# Single replacements in a minibinder against a DUF3108 domain-containing protein

The target is a DUF3108 domain-containing protein from Pseudoalteromonas.

Target sequence: MQFLMAKFFQSKALQSKFLMGAVLTSALFSPFISATPTQLHSYQAEYDILRQGERHGSAFRRLNVSEQGCELSYKSDIKWMIFNDKRSEHAEFHCTNGDIKPLSYVMERTGTGPDRKYTLNFNHDKKQVMSNRSKYPLEINWETGVQDLMTYQAKMRLDLMAGKKVFDYPIVDKKGKARHYKFEILGTETITLPYGNVETIKAKRVYNSDKRQALAWFAPSMDYLLVRMWKGEKGVEQFDVQLKSYQVIK

Starting binder sequence: MTFEEYATDDVLKVMRKEMTDFGSDFGFDVELSDEDVRNFTRRRFDAGDEEAFALVERLLAEQ

Backbone model:
Amino acid sequence: MQFLMAKFFQSKALQSKFLMGAVLTSALFSPFISATPTQLHSYQAEYDILRQGERHGSAFRRLNVSEQGCELSYKSDIKWMIFNDKRSEHAEFHCTNGDIKPLSYVMERTGTGPDRKYTLNFNHDKKQVMSNRSKYPLEINWETGVQDLMTYQAKMRLDLMAGKKVFDYPIVDKKGKARHYKFEILGTETITLPYGNVETIKAKRVYNSDKRQALAWFAPSMDYLLVRMWKGEKGVEQFDVQLKSYQVIK
Amino acid sequence: MTFEEYATDDVLKVMRKEMTDFGSDFGFDVELSDEDVRNFTRRRFDAGDEEAFALVERLLAEQ
Repeated sequence: MQFLMAKFFQSKALQSKFLMGAVLTSALFSPFISATPTQLHSYQAEYDILRQGERHGSAFRRLNVSEQGCELSYKSDIKWMIFNDKRSEHAEFHCTNGDIKPLSYVMERTGTGPDRKYTLNFNHDKKQVMSNRSKYPLEINWETGVQDLMTYQAKMRLDLMAGKKVFDYPIVDKKGKARHYKFEILGTETITLPYGNVETIKAKRVYNSDKRQALAWFAPSMDYLLVRMWKGEKGVEQFDVQLKSYQVIK
Repeated sequence: MTFEEYATDDVLKVMRKEMTDFGSDFGFDVELSDEDVRNFTRRRFDAGDEEAFALVERLLAEQ
């Protein structure tokens, strides 16, 4: 039997003539990965915000999925000595048929330093974005599949569910600037979080330079929820956000 | 003591540095005008924030 493996190339000519069902076996080669319409599920999650191993705050994330559309909200609260930073982000978007189309985005921050509020409103028919910081539509190149800073996260979860390996998102950021967020899958690992031990897919954000680093871990068992995010600059940790609790909402 | 007497140039200088360091340490943008620094300092002063007073006193002694 040692020559059977060496004859795979030559058996192609013989076997293909007898395998009339090759067309039927090509149906078996249909990708297991297809667009999965409306596969996002409502949830809420709490995170610890760490820096150098010490907890300095918390974050909360909630996704509501309904027939009217999707809402994704985020809040964080960091305190260190007399200083604090409170942030919230809220996005409303279409989320049907595996399609993520942003409608509105709001970011607010308070605490140390000045208060800030940024809003974006997307008009897909006119391919225009309005900001609270400008009288006129933003002067940006509208790309197909454009996202905001919250909705690309929902799009990435759907892409992970579909088994994609490369991720590139056209984004309008909170200040109204167009950019691309790119991610590369590094592999799988089990990590220990305040939530417990979790099997994950690890990704890195791809930057144009080595100045900044960002890592993200997604859990297939939780519909590819982001369960950990680490960020640094010039090799120095800025924060490490780790899942504490997760609840599916019916 | 009035806020104007408290908020010397040296006090505002050390406060600006600490506010900037907090932002950069936690990886968010810090764009602070002179008014931003003064307003934060005034809020701590008006609140009688003893932790803020102790911090400023320590930082001035380290200069």

All structures and binding outcomes described here are computed predictions; none has been measured.

## Step 1: D36V

With D36V, in helix 2, the binder is predicted to bind worse. Binder Asp36 rests against Pro114 in a target loop, and valine keeps that contact while also reaching the neighbouring Gly113. Elsewhere, binder Glu31 gains a salt bridge to target Arg116. These added contacts do not explain the decline. The starting design remains the template, meaning the best design so far, on which the next replacement is made.

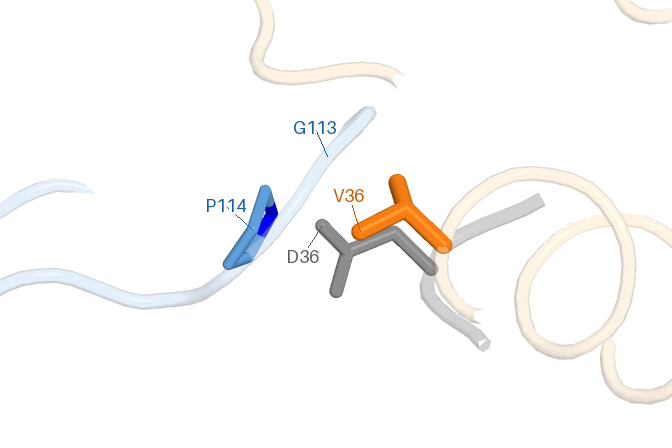
D36V beside target Gly113 and Pro114, with the old side chain in gray, the new one in orange and the target residues in blue. Dashes in these pictures mark polar contacts in a single prediction; the text follows the consensus of the predictions, so the two can differ.

## Step 2: E18A

The E18A replacement, in helix 1, gives a design predicted to bind far better than the template. Both glutamate and alanine lie against target Phe83, so the contact partner is unchanged. A plausible reading is that holding a carboxylate beside this hydrophobic ring is costly, whereas alanine offers a small nonpolar surface and also favors the helix. E18A is carried forward.

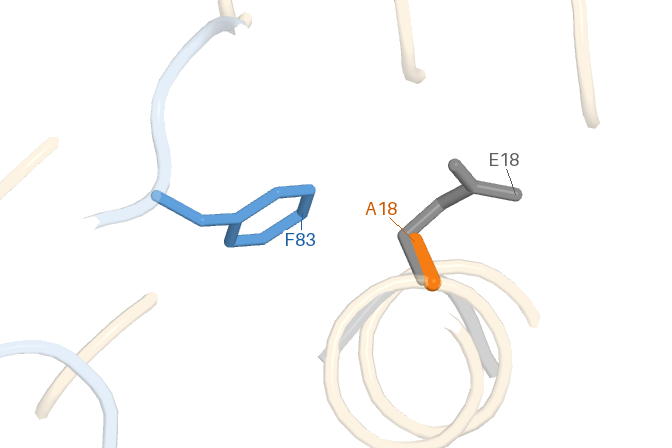
E18A next to target Phe83.

## Step 3: F40L

Predicted binding is far worse when F40L is introduced into helix 2. Binder Phe40 spans target Ile82, Phe83 and Thr112, but leucine reaches only Thr112. Binder Phe22 also loses its contact with that threonine. The aromatic ring appears necessary to bridge the target's hydrophobic patch and the nearby loop, a gap that the smaller leucine does not fill. The template keeps Phe40.

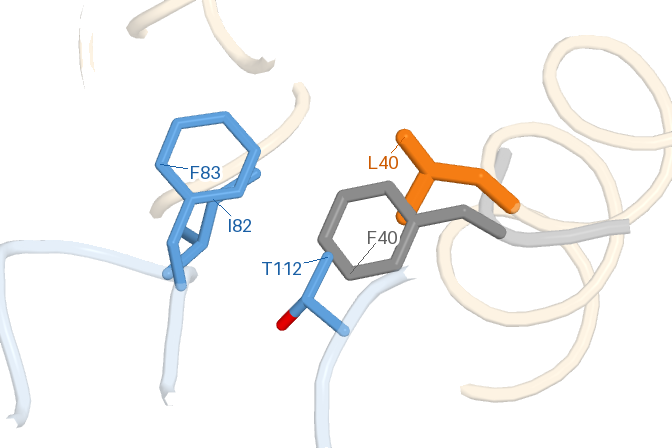
F40L with target Ile82, Phe83 and Thr112.

## Step 4: F28W

F28W, in the loop after helix 1, yields a variant that is predicted to bind worse. In the template, Phe28 touches the target strand residues Ile78 and Asp85. Tryptophan retains both and extends to target Arg87. The wider reach brings no benefit, possibly because the bulky indole is hard to accommodate against this partly charged surface. The replacement is dropped.

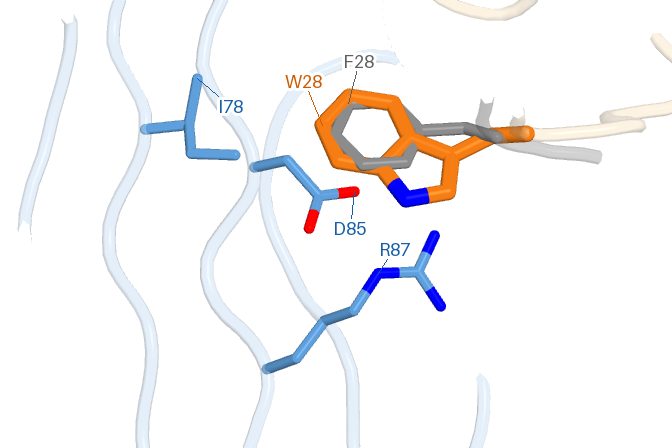
F28W with target Ile78, Asp85 and Arg87.

## Step 5: D36V

D36V, now made on the template containing Ala18, is again predicted to bind worse. As before, valine adds target Gly113 to the contact that aspartate makes with Pro114. Seeing the same result in two backgrounds suggests a cost in valine itself, which removes a polar group and, being branched at the beta carbon, is poorly suited to a helix. Asp36 stays in the template.

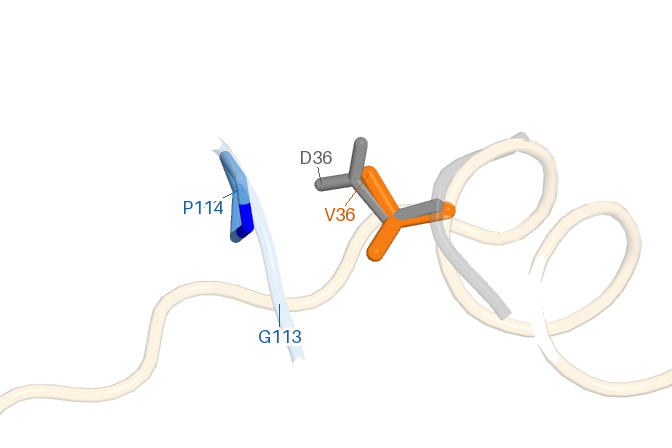
D36V near target Gly113 and Pro114.

## Step 6: F28L

The loop variant F28L is predicted to bind better than the template. Leucine stays against target Asp85 but, in this model, gives up the contact that phenylalanine makes with target Ile78. The contacts alone therefore do not account for the gain. Taken with the tryptophan result, it suggests that an aliphatic side chain fits here more easily than a large ring. Leu28 joins Ala18 in the template.

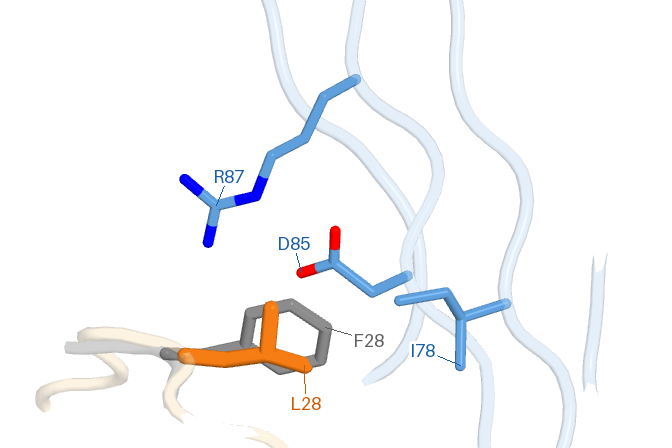
F28L alongside target Ile78, Asp85 and Arg87.

## Step 7: F22Y

Adding a hydroxyl in helix 1 through F22Y makes predicted binding far worse. Binder Phe22 sits among target Ile78, Trp80, Phe83, Asn84 and Asp85. Tyrosine loses the packing against Ile78 and Asp85 and instead forms a hydrogen bond to the Asp85 backbone, while binder Arg43 gains one to the backbone of target Gly111. The hydroxyl probably shifts the ring out of a close fit, at a cost the new bonds do not repay. Phe22 is retained.

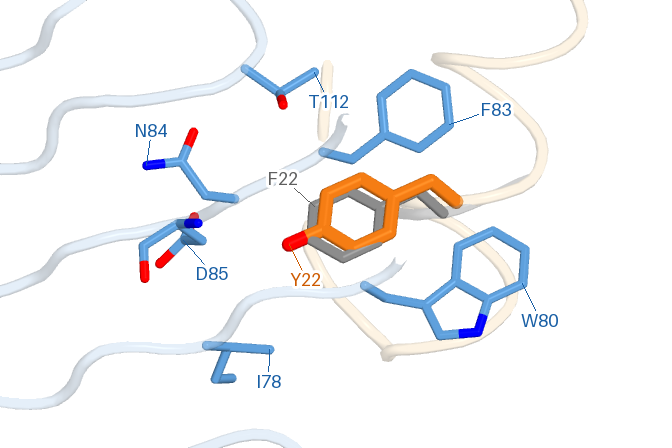
F22Y among target Ile78, Trp80, Phe83, Asn84, Asp85 and Thr112.

## Step 8: F26W

A binder with F26W, at the end of helix 1, is predicted to bind about as well as the template. Phe26 lies against target Arg51, His56, Ile78 and Trp80, and tryptophan preserves all of these while adding target Phe239. The site seems to have room for a larger aromatic group without rewarding it. The template is unchanged.

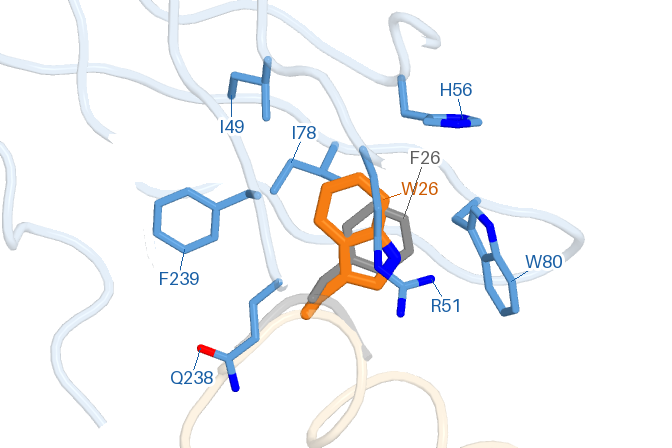
F26W with surrounding target residues, including Arg51, His56, Ile78, Trp80 and Phe239.

## Step 9: L55A

After the L55A replacement in helix 3, the design is predicted to bind worse. Binder Leu55 covers target Met81, Ile82 and Phe83, whereas alanine makes no lasting contact with the target. Binder Glu51 also loses touch with Met81. Helix 3 most likely needs the length of leucine to reach this hydrophobic stretch, and Leu55 is kept.

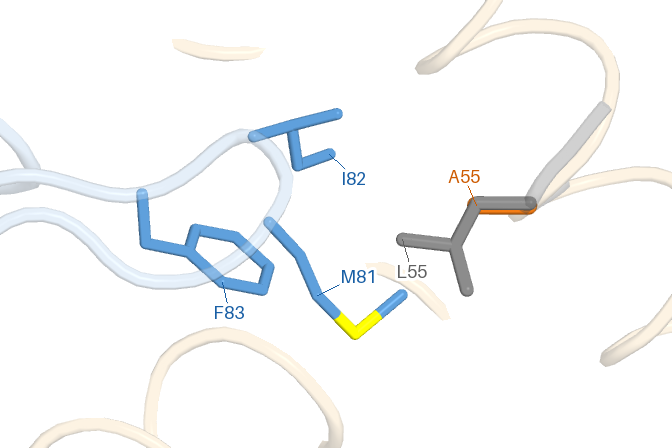
L55A with target Met81, Ile82 and Phe83.

## Step 10: G23Y

G23Y, in helix 1, produces a design that is predicted to bind better. Glycine has no consistent target contact, but tyrosine lies against target Asp85, Thr112 and Gly113 and forms a hydrogen bond to the Gly113 backbone. Binder Arg43 also gains hydrogen bonds to the backbone of target Gly111 and Thr112, although binder Glu51 loses its contact with target Met81. The tyrosine plausibly fills vacant space between the target's strand and loop, and replacing glycine may also steady the helix. Tyr23 enters the template.

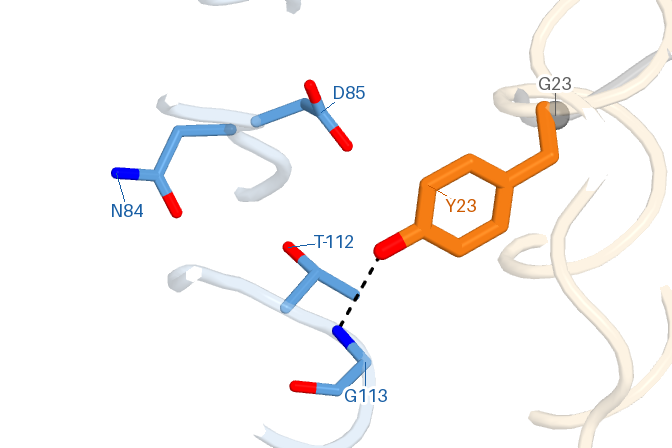
G23Y with target Asn84, Asp85, Thr112 and Gly113.

## Step 11: D25T

Predicted binding is essentially unchanged by D25T in helix 1. Like aspartate, threonine rests against target Arg51 and hydrogen-bonds to it through the binder backbone, an interaction that needs no negative charge. Binder Tyr23 loses contact with target Gly113, and the backbone of binder Ser24 loses its hydrogen bond to target Gln238, with no evident net cost. The template keeps Asp25.

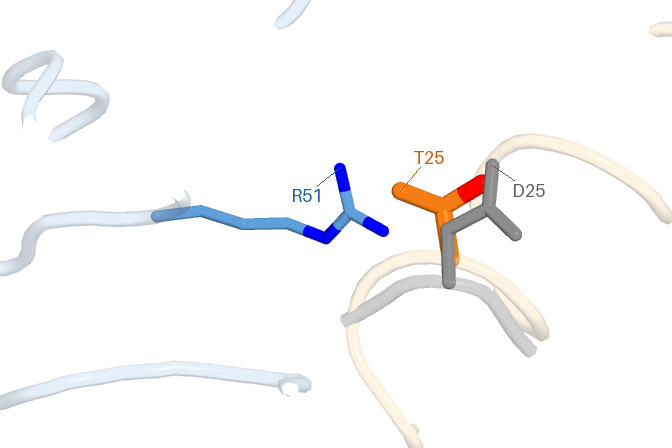
D25T beside target Arg51.

## Step 12: F22M

The helix 1 variant F22M is predicted to bind far worse. Methionine still meets target Trp80 and Phe83, but lacks the contacts of phenylalanine with target Ile78, Asn84 and Asp85. The backbone hydrogen bond from binder Ser24 to target Gln238 also disappears. Hydrophobicity alone seems insufficient here, since a slim, flexible chain does not cover the same surface as a flat ring. The replacement is not adopted.

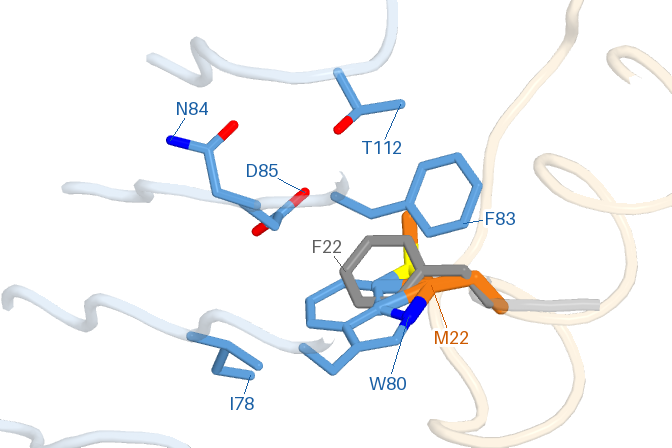
F22M among target Ile78, Trp80, Phe83, Asn84, Asp85 and Thr112.

## Step 13: F22L

With F22L at the same position, the binder is predicted to bind far worse than the template. Leucine keeps only target Trp80 and Phe83 from the original set of partners. Next to it, binder Tyr23 no longer lies against target Asp85 and Thr112, while binder Asp25 picks up target Trp80. Together with the tyrosine and methionine results, this points to a site that selects for the shape of an unsubstituted phenyl ring. Phe22 stays.

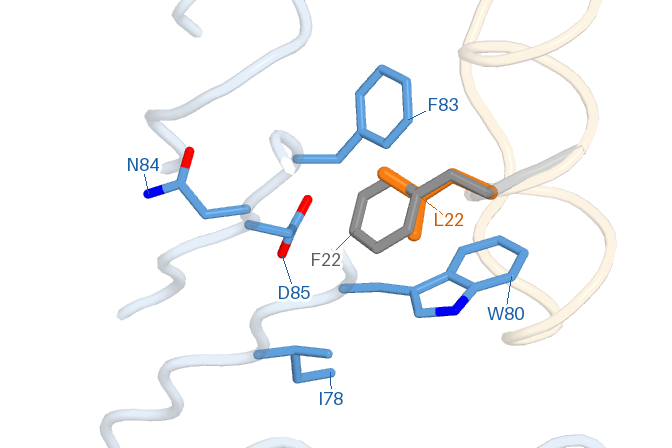
F22L with target Ile78, Trp80, Phe83, Asn84 and Asp85.

## Step 14: D25A

D25A, in helix 1, leaves predicted binding about where it was. Alanine maintains both the packing and the backbone hydrogen bond with target Arg51. Binder Tyr23 loses packing against target Asp85 and Gly113, and binder Ser24 loses its bond to target Gln238, yet neither change shows in the outcome. Because aspartate, threonine and alanine perform alike, position 25 probably contributes mainly through its backbone. The template is unchanged.

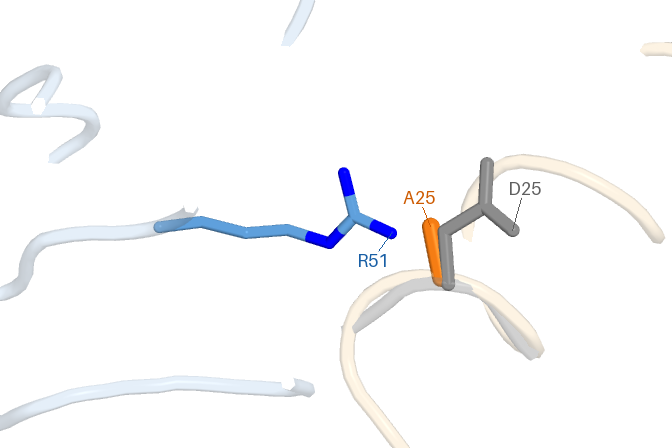
D25A next to target Arg51.

## Step 15: R58K

The R58K variant, altered in helix 3, is predicted to bind much as the template does. Binder Arg58 only grazes target Met81, and lysine has no persistent target contact. The exchange preserves the positive charge at the margin of the interface, where there is presumably little to lose. Arg58 is retained.

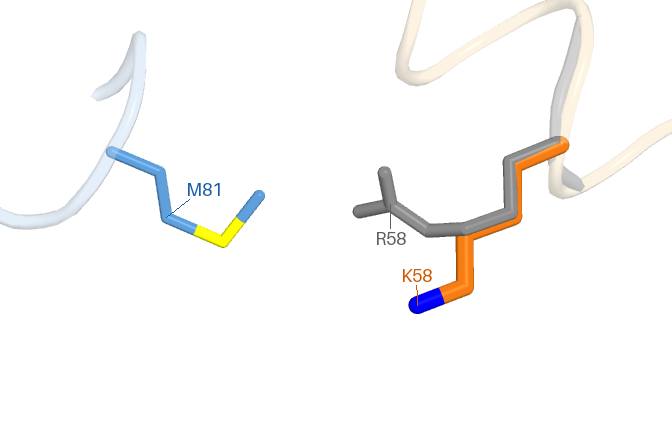
R58K near target Met81.

## Step 16: D36N

Introducing D36N into helix 2 makes no appreciable difference to predicted binding. Asparagine sits against target Pro114 just as aspartate does. The negative charge thus appears dispensable, and the penalty for valine more likely reflects its branched shape or nonpolar character. The template keeps Asp36.

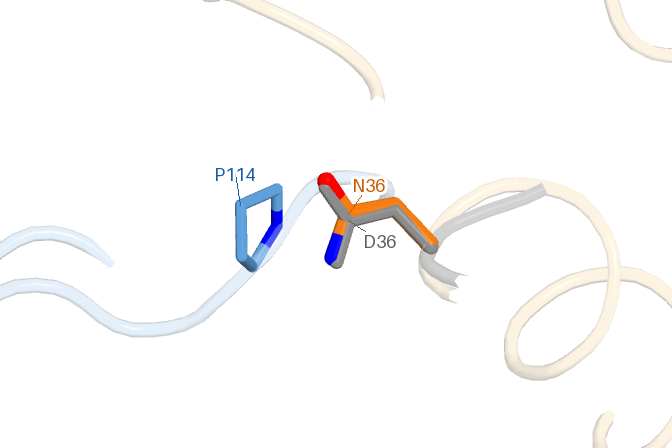
D36N beside target Pro114.

## Step 17: E51A

A design with E51A in helix 3 is predicted to bind on a par with the template. Binder Glu51 lies against target Ile82, which alanine only brushes. That contact seems to add little, perhaps because binder Met15, Phe40, Ala52 and Leu55 also surround Ile82. In contrast to position 18, removing a glutamate beside the hydrophobic patch brings no gain here, and the replacement is not carried forward.

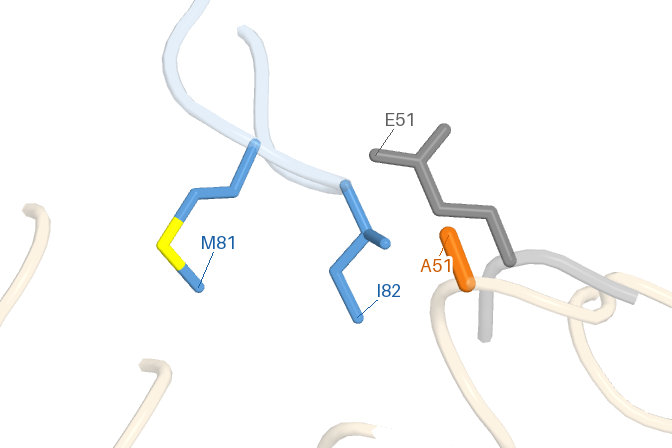
E51A with target Met81 and Ile82.

## Step 18: L28P

L28P, in the loop after helix 1, gives a binder predicted to bind worse. In the current template, Leu28 touches target Ile78, Asp85 and Arg87, of which proline keeps only Arg87. Nearby, binder Asp25 trades its backbone hydrogen bond to target Arg51 for a salt bridge. Proline probably both shortens the reach of the side chain and constrains the loop, disturbing the end of the helix. Leu28 is kept.

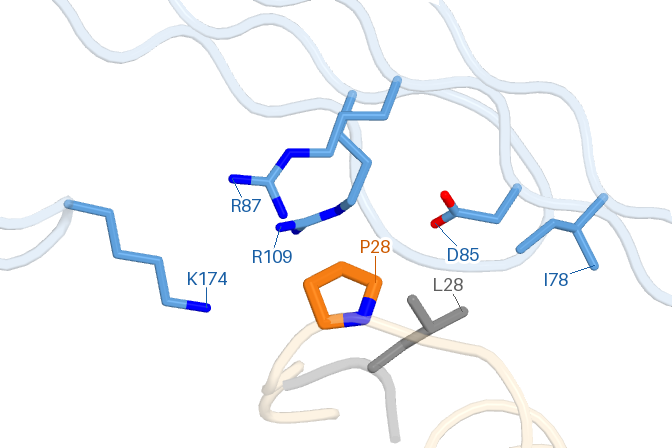
L28P with nearby target residues, including Ile78, Asp85 and Arg87.

## Final design

The best design of the series combines E18A, G23Y and F28L. It is predicted to bind far better than the starting design, and its interface is modelled with confidence.

Final binder sequence: MTFEEYATDDVLKVMRKAMTDFYSDFGLDVELSDEDVRNFTRRRFDAGDEEAFALVERLLAEQ

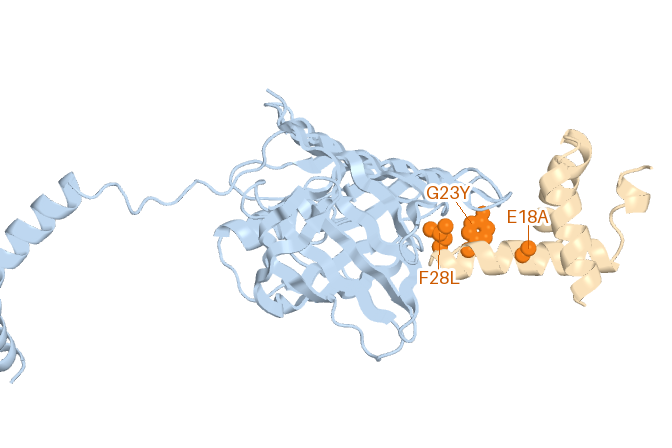
The whole final complex, with the target in pale blue, the binder in pale orange and the side chains that differ from the start as orange spheres.

## What the target wants from a binder

The predictions favor close hydrophobic coverage of target Ile78, Trp80, Met81, Ile82 and Phe83. Binder positions 22 and 40 are the most sensitive of those tested, and both do best with phenylalanine. Leucine at 55 supports them, a small nonpolar alanine is much preferred to glutamate at 18, and either phenylalanine or tryptophan serves at 26. Binder Met15, Met19 and Ala52 also contact this patch, although no step tests them.

Around this core, the predictions favor tyrosine at binder position 23, where it engages the target loop at Thr112 and Gly113, and leucine at 28, beside target Asp85. Binder position 36 suits a small polar residue, either aspartate or asparagine, while positions 25, 51 and 58 tolerate the replacements tried.

The choices to avoid in the binder are tyrosine, methionine or leucine at 22, leucine at 40, alanine at 55, glutamate at 18, glycine at 23, valine at 36, and an aromatic residue or proline at 28. Extra contacts alone do not ensure better predicted binding, which appears to depend on how well each side chain matches the shape and polarity of its site.